The target is an RNA-binding protein from Thiomicrospira.

Target sequence: MTTLTKTQLKYLKGLGHHLNPVILVGAQGITDNLLKELNNALSHHELIKIKIAHDDRDARRAMNDEILTASKAQLVGAIGKTFILYRTNPKEPKISLPR

Starting nanobody, numbered sequentially rather than by an antibody scheme: QVQLVESGGGLVQAGDSLRLSCAASGRTFSVFAMGWFRQALGKEREFVAVINGNGGRTYYTDSVKGRFTISRDNAKNTVYLQMNSLKPEDTAVYYCARIRIFTEDGKWRPGSAAYWGQGTQVTVSS

Here is the predicted structure of the unmutated complex.
């Protein structure tokens, strides 16, 4: 897994800023069904936005950290309760990253 | 960093009860599932019980159903295992764990990493 450069993060953040969240993390927390949904979304889009519906900022970040670990995704940006995640699909790449 | 500290183990006789406690560090305790595992001498670590973050869902391995109860107090950052009708077969080191992924079928999935406590010894003599 290759670490994104600052240029690549800026590019992905620009693309991701306008996305609507496709995954909602609610009261059930991080479940195997959530991860199945998340993995499918990342494989299809590579860049997605999720929303973590918890009132506590530290809890939202802790949940996102565990999600990143479990999905092998990278954090691109965070806006309020939303997080922009990136994971390349090497079999069917969707996004061409700048140098 | 998550730190988990178990307590309440000891030497008891068959039929006795014990209550294990696990104190967790940090302000994010309430959003994560917690579990108890055990490892008997010469055996692999096995699942005992799990509870989701808000306490609404619990699961137990078959050999402890009806005898063990997992619970949590999110205000005290603590998870408990009440162990009743203890048997010599329950002898093990008991570990508290923070679960990364809560399985909705109630089974621990391989590959989910967890933070672990140091363990507390429970010995049940006949």
């Amino acid at each position: 897994m290759t670490t994104l450069t600052k240029t690549q993060l800026k590019y992905l953040k620009g693309l991701g800023h306008h996305l609507n969240p496709v995954i909602l993390v609610g009261a059930q927390g991080i479940t195997d069904n959530l991860l199945k949904e998340l993995n499918n979304a990342l494989s299809h889009h590579e860049l997605i936005k999720i929303k973590i519906a918890h009132d506590d900022r530290d809890a939202r970040r802790a949940m996102n950290d565990e999600i990143l670990t479990a999905s092998k995704a990278q954090l691109v940006g965070a806006i309020g309760k939303t997080f922009i995640l990136y994971r390349t699909n090497p079999k069917e790449p969707k996004i061409s990253l700048p140098r | 960093q998550v730190q988990l500290v178990e307590s309440g183990g000891g030497l008891v006789q068959a039929g006795d009860s014990l209550r294990l406690s696990c104190a967790a560090s940090g302000r994010t305790f309430s959003v994560f599932a917690m579990g108890w595992f055990r490892q008997a001498l010469g055996k692999e670590r096995e699942f005992v019980a799990v509870i989701n973050g808000n306490g609404g869902r619990t699961y137990y391995t078959d050999s402890v159903k009806g005898r063990f109860t997992i619970s949590r107090d999110n205000a005290k950052n603590t998870v408990y295992l009440q162990m009743n009708s203890l048997k010599p077969e329950d002898t093990a080191v008991y570990y508290c764990a923070r679960i990364r992924i809560f399985t909705e079928d109630g089974k621990w999935r391989p590959g989910s990493a967890a933070y672990w406590g140091q363990g507390t010894q429970v010995t049940v003599s006949s």

Every structure and binding effect described here is computed, not measured.

The first candidate carries R100I, in CDR3, and is predicted to impair binding severely. In the starting nanobody, Arg100 lies against Glu66 on a target helix and forms a salt bridge with it. Isoleucine is shorter and uncharged, and with it the nanobody can no longer be placed reliably on the target. The lost charge pairing is a likely cause. The starting sequence remains the working design.

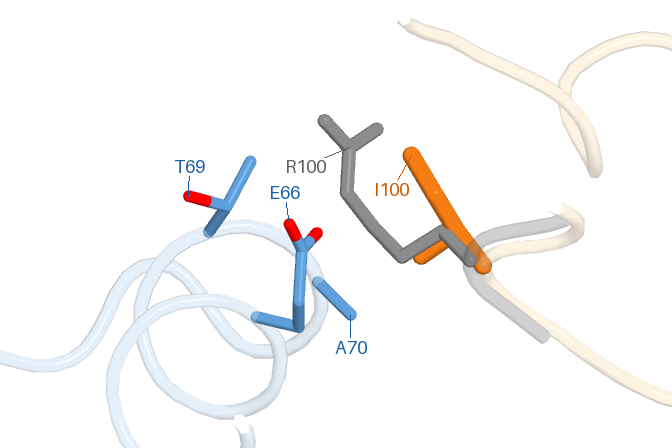
R100I near target Glu66, Thr69 and Ala70, with the old side chain in gray, the new one in orange and target residues in blue. Dashes in these pictures mark polar contacts in a single prediction; a bond that most other predictions lack is treated as absent in the text.

F32M, in CDR1, is computed to be strongly unfavorable. The binder's Phe32 rests on Ala62, Met63 and Glu66 along the same target helix. Methionine is also hydrophobic, yet it yields no dependable model of the complex, which suggests that this surface suits a broad, rigid ring better than a flexible chain.

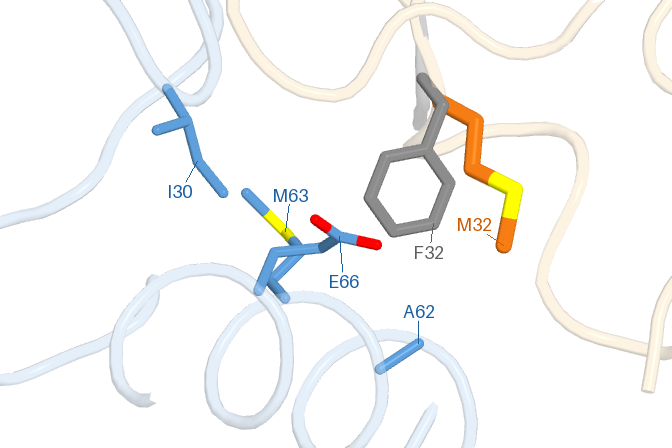
F32M beside target Ile30, Ala62, Met63 and Glu66.

With I101R and T103N together in CDR3, the modelled interface deteriorates sharply. The binder's Ile101 ordinarily sits against target Thr31, Asp32 and Leu35, while its Thr103 leans on that same aspartate. The candidate's own contacts are uncertain. Putting a charged group near the target's leucine may be costly, but the effects of the two substitutions cannot be separated.

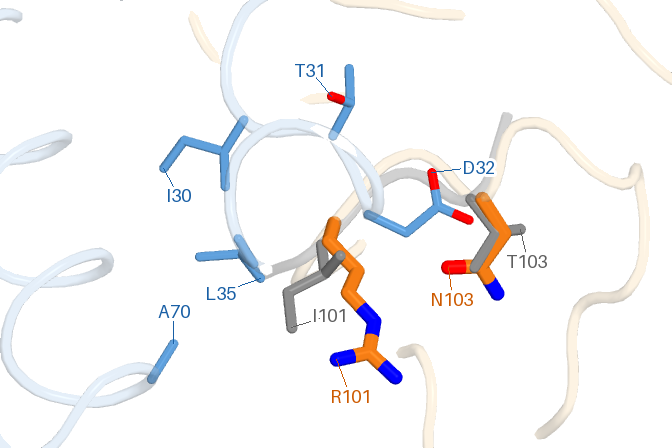
I101R and T103N with target Ile30, Thr31, Asp32, Leu35 and Ala70.

The next candidate, R100L, is predicted to impair binding greatly. Leucine branches farther from the backbone than isoleucine does, but it is equally unable to replace the salt bridge to target Glu66, and no trustworthy bound arrangement emerges. The trouble with isoleucine was therefore probably more than its particular shape.

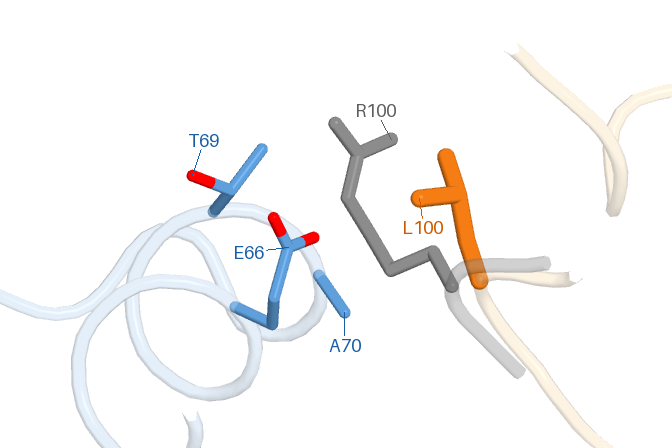
R100L near target Glu66, Thr69 and Ala70.

R98H, at the base of CDR3, is computed to be unfavorable. Like Arg100, the binder's Arg98 forms a salt bridge with target Glu66. Histidine has less reach and is mostly uncharged at neutral pH, so it would be a poor partner for that carboxylate, although its actual placement is unresolved. The working design keeps both arginines.

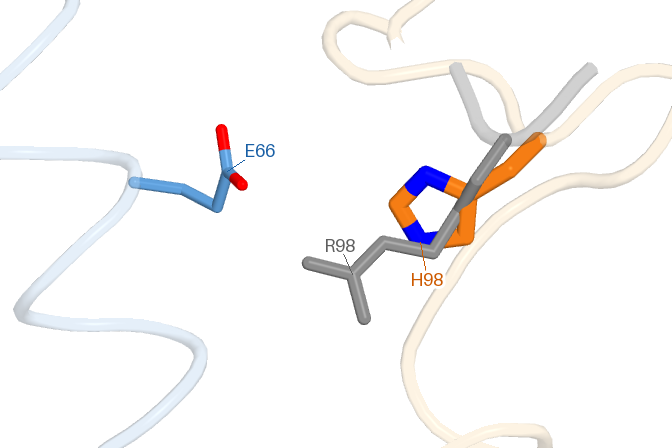
R98H and target Glu66.

Combining R100Y, F102M and R109P in CDR3 makes the modelled interface deteriorate badly. The binder gives up Arg100's salt bridge, and it also changes Phe102, whose backbone hydrogen-bonds to the backbone of target Ile30 and Asp32. Its Arg109 only grazes target Asp32, though a proline there could reshape the loop. No reliable complex is available to inspect, and the earlier candidates suggest that losing Arg100 could be enough to explain the result.

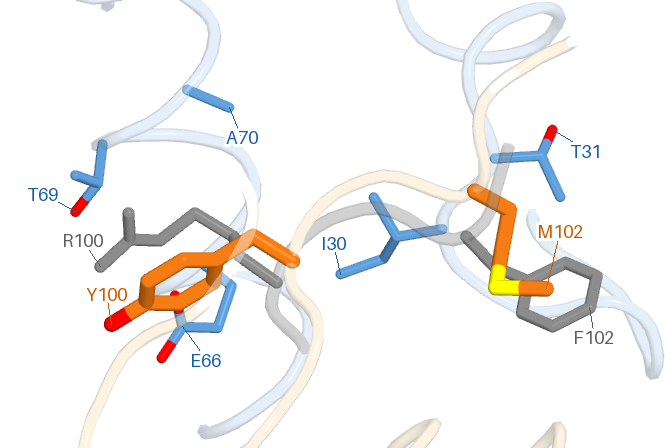
R100Y and F102M overlaid on the working design's pose, near target Ile30, Thr31, Glu66, Thr69 and Ala70.

V31E, in CDR1, is predicted to impair binding severely. The binder's Val31 nestles among target His54, Ala59 and Met63. Glutamate would bring a charge into this largely nonpolar patch, on a stretch of target that already carries acidic residues. The cost of stripping water from that charge may be why the candidate finds no well-defined position.

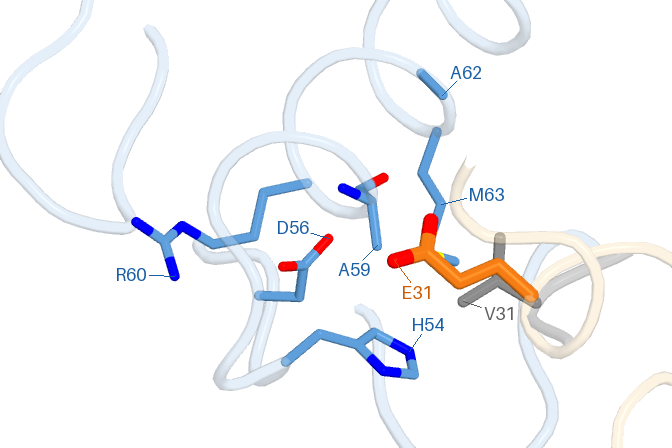
V31E overlaid on the working design's pose, among target residues including His54, Asp56, Ala59 and Met63.

The pair F32L and F102Y is computed to be highly unfavorable. Leucine removes the binder's ring from target Ala62, Met63 and Glu66, while tyrosine adds a hydroxyl to a residue that engages the target through its backbone. The resulting contacts cannot be trusted. The outcome agrees with a need for phenylalanine at binder position 32, but the tyrosine may contribute too.

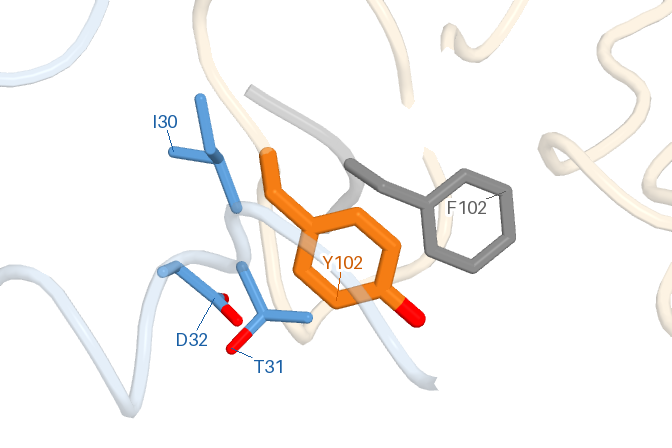
F102Y overlaid on the working design's pose, beside target Ile30, Thr31 and Asp32.

When R27E, T103I and E104D are made together, the modelled interface deteriorates greatly. In CDR1, Arg27 has a salt bridge to target Asp58, which a charge reversal would turn into repulsion. In CDR3, Thr103 touches target Asp32, and the binder's Glu104 hydrogen-bonds to target Thr31 and Asn33, partners that a shorter aspartate might not reach. With no credible bound geometry, any of the three could be responsible.

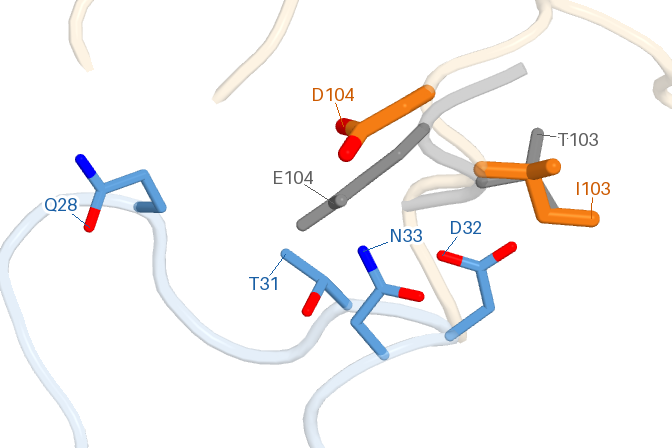
E104D and T103I with target Gln28, Thr31, Asp32 and Asn33.

A candidate with R27K, V31L and F32L, all in CDR1, is predicted to impair binding. Lysine retains the positive charge that pairs with target Asp58, and the leucines retain the hydrophobic character of the residues lying around target Met63. Even so, the nanobody's placement becomes uncertain. Preserving chemical class is apparently not enough here, perhaps because side-chain shape also matters.

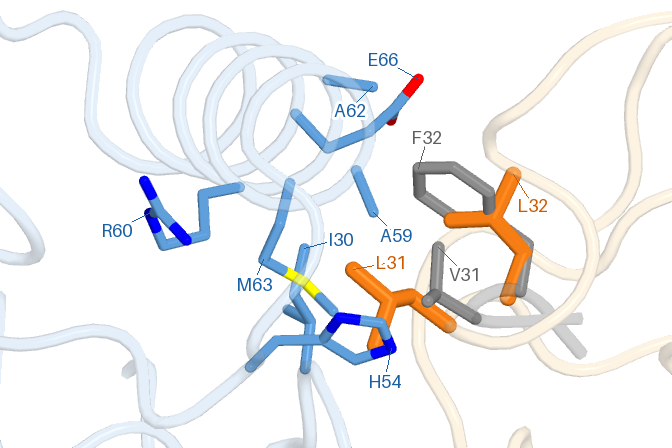
V31L and F32L among target residues including His54, Ala59, Ala62, Met63 and Glu66.

R100W is computed to be strongly unfavorable. Tryptophan offers plenty of surface for packing but no positive charge for target Glu66, and the complex is again poorly defined. Since a large aromatic fares as badly as the aliphatic replacements, bulk seems unable to stand in for the salt bridge. The working design is still the starting sequence.

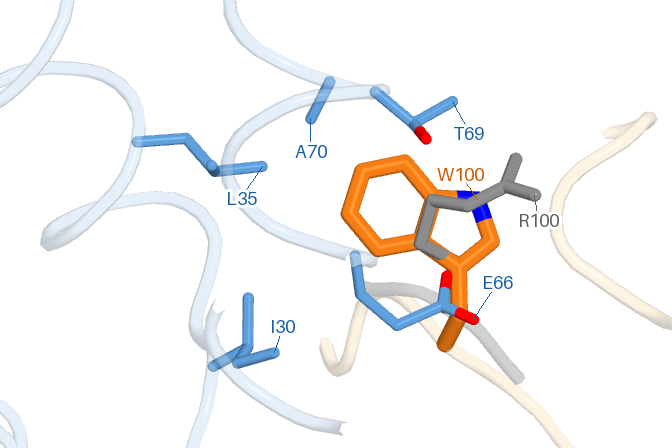
R100W near target Ile30, Leu35, Glu66, Thr69 and Ala70.

G53N in CDR2 and I101F in CDR3 are together predicted to improve binding. The binder's Gly53 has no stable contact with the target, whereas Asn53 hydrogen-bonds to the backbone of target Ala27. At position 101, phenylalanine keeps the contacts with target Asp32 and Leu35 and trades Thr31 for the more hydrophobic Ile30.

There are losses elsewhere: the binder's Thr28 no longer rests on target Asp58, and its Glu104 gives up both packing and a hydrogen bond with target Thr31. The new hydrogen bond, the ring's fit or both presumably outweigh these. Both substitutions enter the working design.

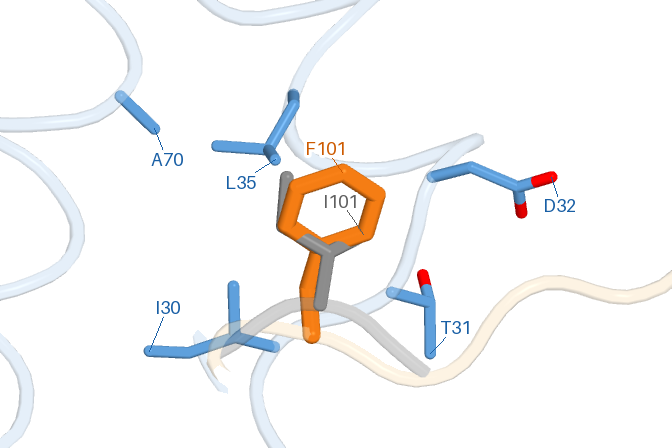
I101F with target Ile30, Thr31, Asp32, Leu35 and Ala70.

V31I leaves predicted binding essentially unchanged. Isoleucine meets the same target residues as valine, namely His54, Ala59 and Met63. Elsewhere, the binder's Arg100 gains packing against target Glu66 and Thr69, and its Glu104 recovers the hydrogen bond to target Thr31, but these additions bring no clear benefit. The patch seems to tolerate a slightly larger side chain branched like valine. The working design retains Val31.

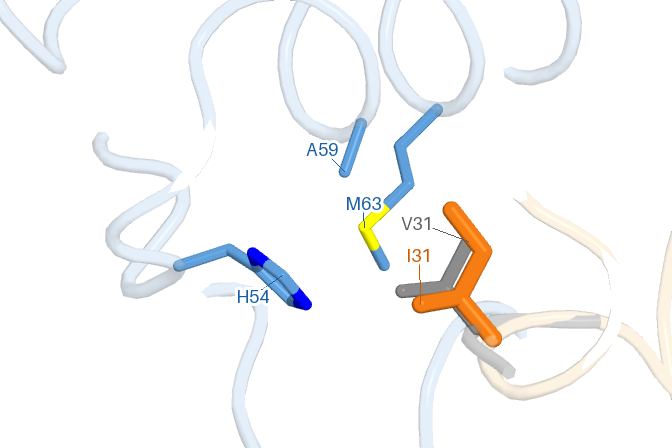
V31I among target His54, Ala59 and Met63.

With F101W, T103A and A113V, all in CDR3, the modelled interface improves. Trp101 keeps phenylalanine's contacts with target Ile30, Asp32 and Leu35 and extends to Thr31 and Ala70, spanning a target loop and the neighboring helices. Binder position 103 only brushes target Asp32 before and after, and position 113 makes no lasting contact in either form. The larger ring is thus the most plausible source of the gain, although no candidate tests it alone. All three substitutions are carried forward.

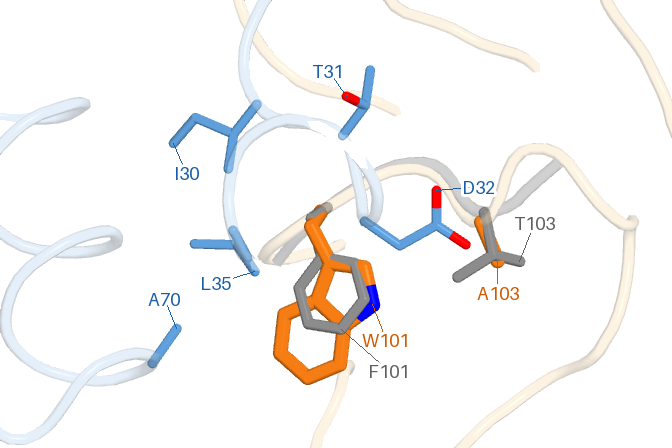
F101W and T103A with target Ile30, Thr31, Asp32, Leu35 and Ala70.

N52D, in CDR2, is computed to be favorable. The binder's Asn52 makes only glancing contact with target Gln28, and the similarly sized but negatively charged Asp52 has no consistent target partner, so the contacts do not explain the gain. An effect on the conformation of CDR2 is possible but speculative. Asp52 joins the working design.

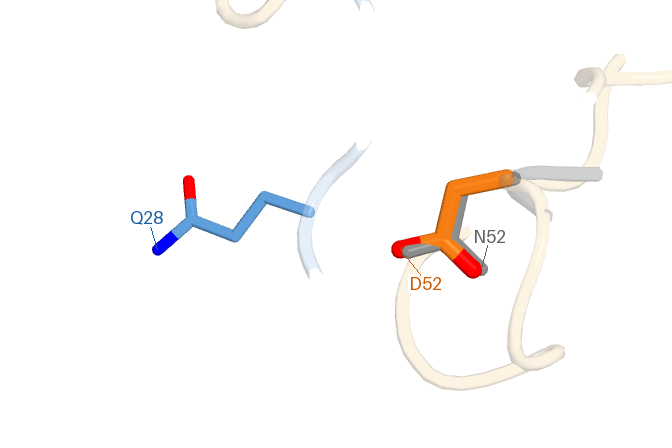
N52D and target Gln28.

The combination of F32K, R98W and F102H is predicted to impair binding drastically. It replaces the binder's ring on target Ala62, Met63 and Glu66 with a charged chain, removes Arg98's salt bridge, and alters the residue whose backbone pairs with target Ile30 and Asp32. No convincing complex results. Single substitutions at binder positions 32 and 98 were already unfavorable, so both are suspects, but their shares are unknown.

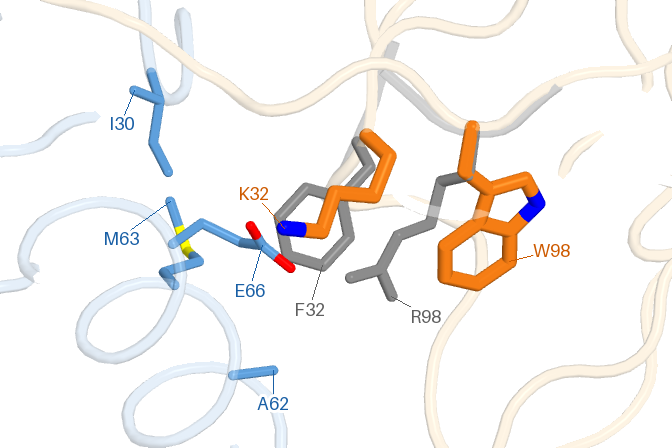
F32K and R98W overlaid on the working design's pose, beside target Ile30, Ala62, Met63 and Glu66.

The modelled interface deteriorates with N53S, W101I and A103G. The binder's shorter Ser53 only skims target Ala27, losing the hydrogen bond that asparagine makes. Its Ile101 still contacts target Thr31, Asp32 and Ala70, but no longer Ile30 or Leu35. Gly103, like the alanine it replaces, has little contact with target Asp32, though it may loosen CDR3. The result supports the value of Asn53 and Trp101 without distinguishing between them, and the working design keeps all three of its residues.

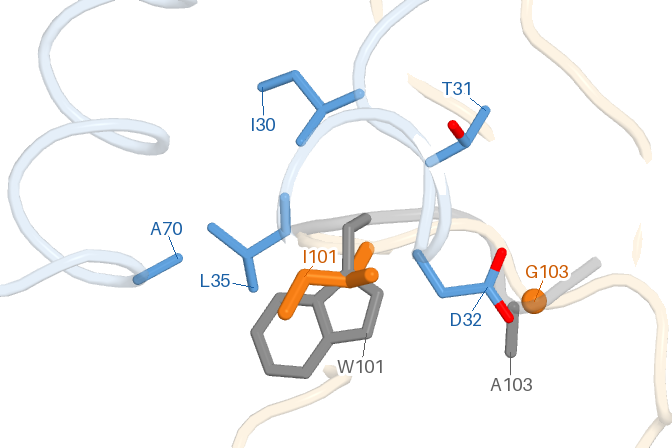
W101I and A103G with target Ile30, Thr31, Asp32, Leu35 and Ala70.

R100E is computed to be very unfavorable. It replaces the binder's salt bridge to target Glu66 with a carboxylate that would face another carboxylate, and the nanobody has no well-supported position. Repulsion may add to the damage, but what every replacement tried at position 100 shares is the loss of arginine's positive charge.

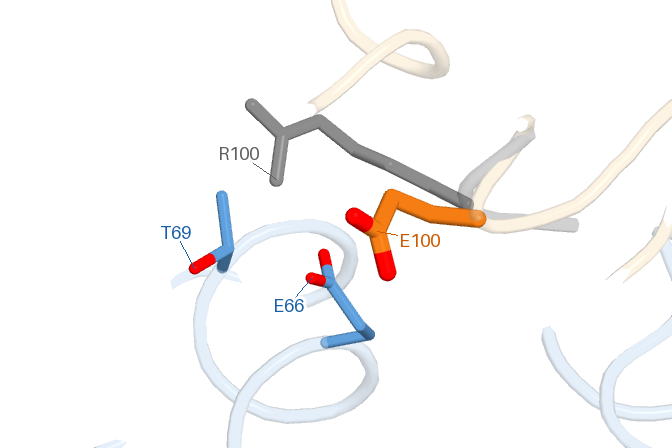
R100E overlaid on the working design's pose, near target Glu66 and Thr69.

The best design overall is the working design carrying N52D, G53N, I101W, T103A and A113V relative to the start. It is predicted to bind far better than the starting nanobody, and its interface is modelled with confidence.

Final sequence: QVQLVESGGGLVQAGDSLRLSCAASGRTFSVFAMGWFRQALGKEREFVAVIDNNGGRTYYTDSVKGRFTISRDNAKNTVYLQMNSLKPEDTAVYYCARIRWFAEDGKWRPGSVAYWGQGTQVTVSS

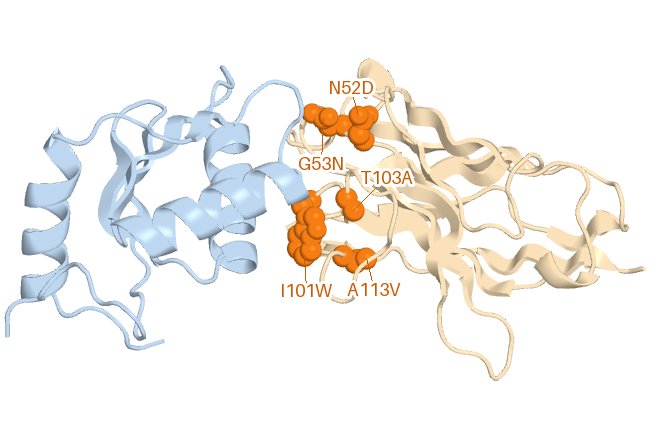
The whole final complex, with the target in pale blue, the binder in pale orange and the side chains that differ from the start as orange spheres.

Against this target, the predictions favor a binder that meets Glu66 with arginines at positions 98 and 100 and covers the adjoining helix surface with closely fitting nonpolar side chains. That means phenylalanine at binder position 32, over target Ala62, Met63 and Glu66, and valine or isoleucine at position 31, against target His54 and Met63.

Around target Ile30 to Leu35, they favor a large aromatic at binder position 101, with tryptophan also reaching target Ala70, and an asparagine at position 53 that can hydrogen-bond to the backbone of target Ala27. Both preferences are inferred from combined substitutions. In the final model, the binder's Phe102 pairs its backbone with target Ile30 and Asp32, and its Glu104 hydrogen-bonds to target Thr31 and Asn33. Both are sensible to keep, though neither is varied alone, and Glu104 and the binder's Asp105 sit near the like charge of target Asp32. The binder's Asp52 is favored for reasons the contacts do not reveal, while its Ala103 and Val113 may simply be passengers.

The predictions argue against removing either arginine that pairs with target Glu66, placing a negative charge at binder position 31, or exchanging the ring at position 32 for a nonaromatic side chain, even a hydrophobic one.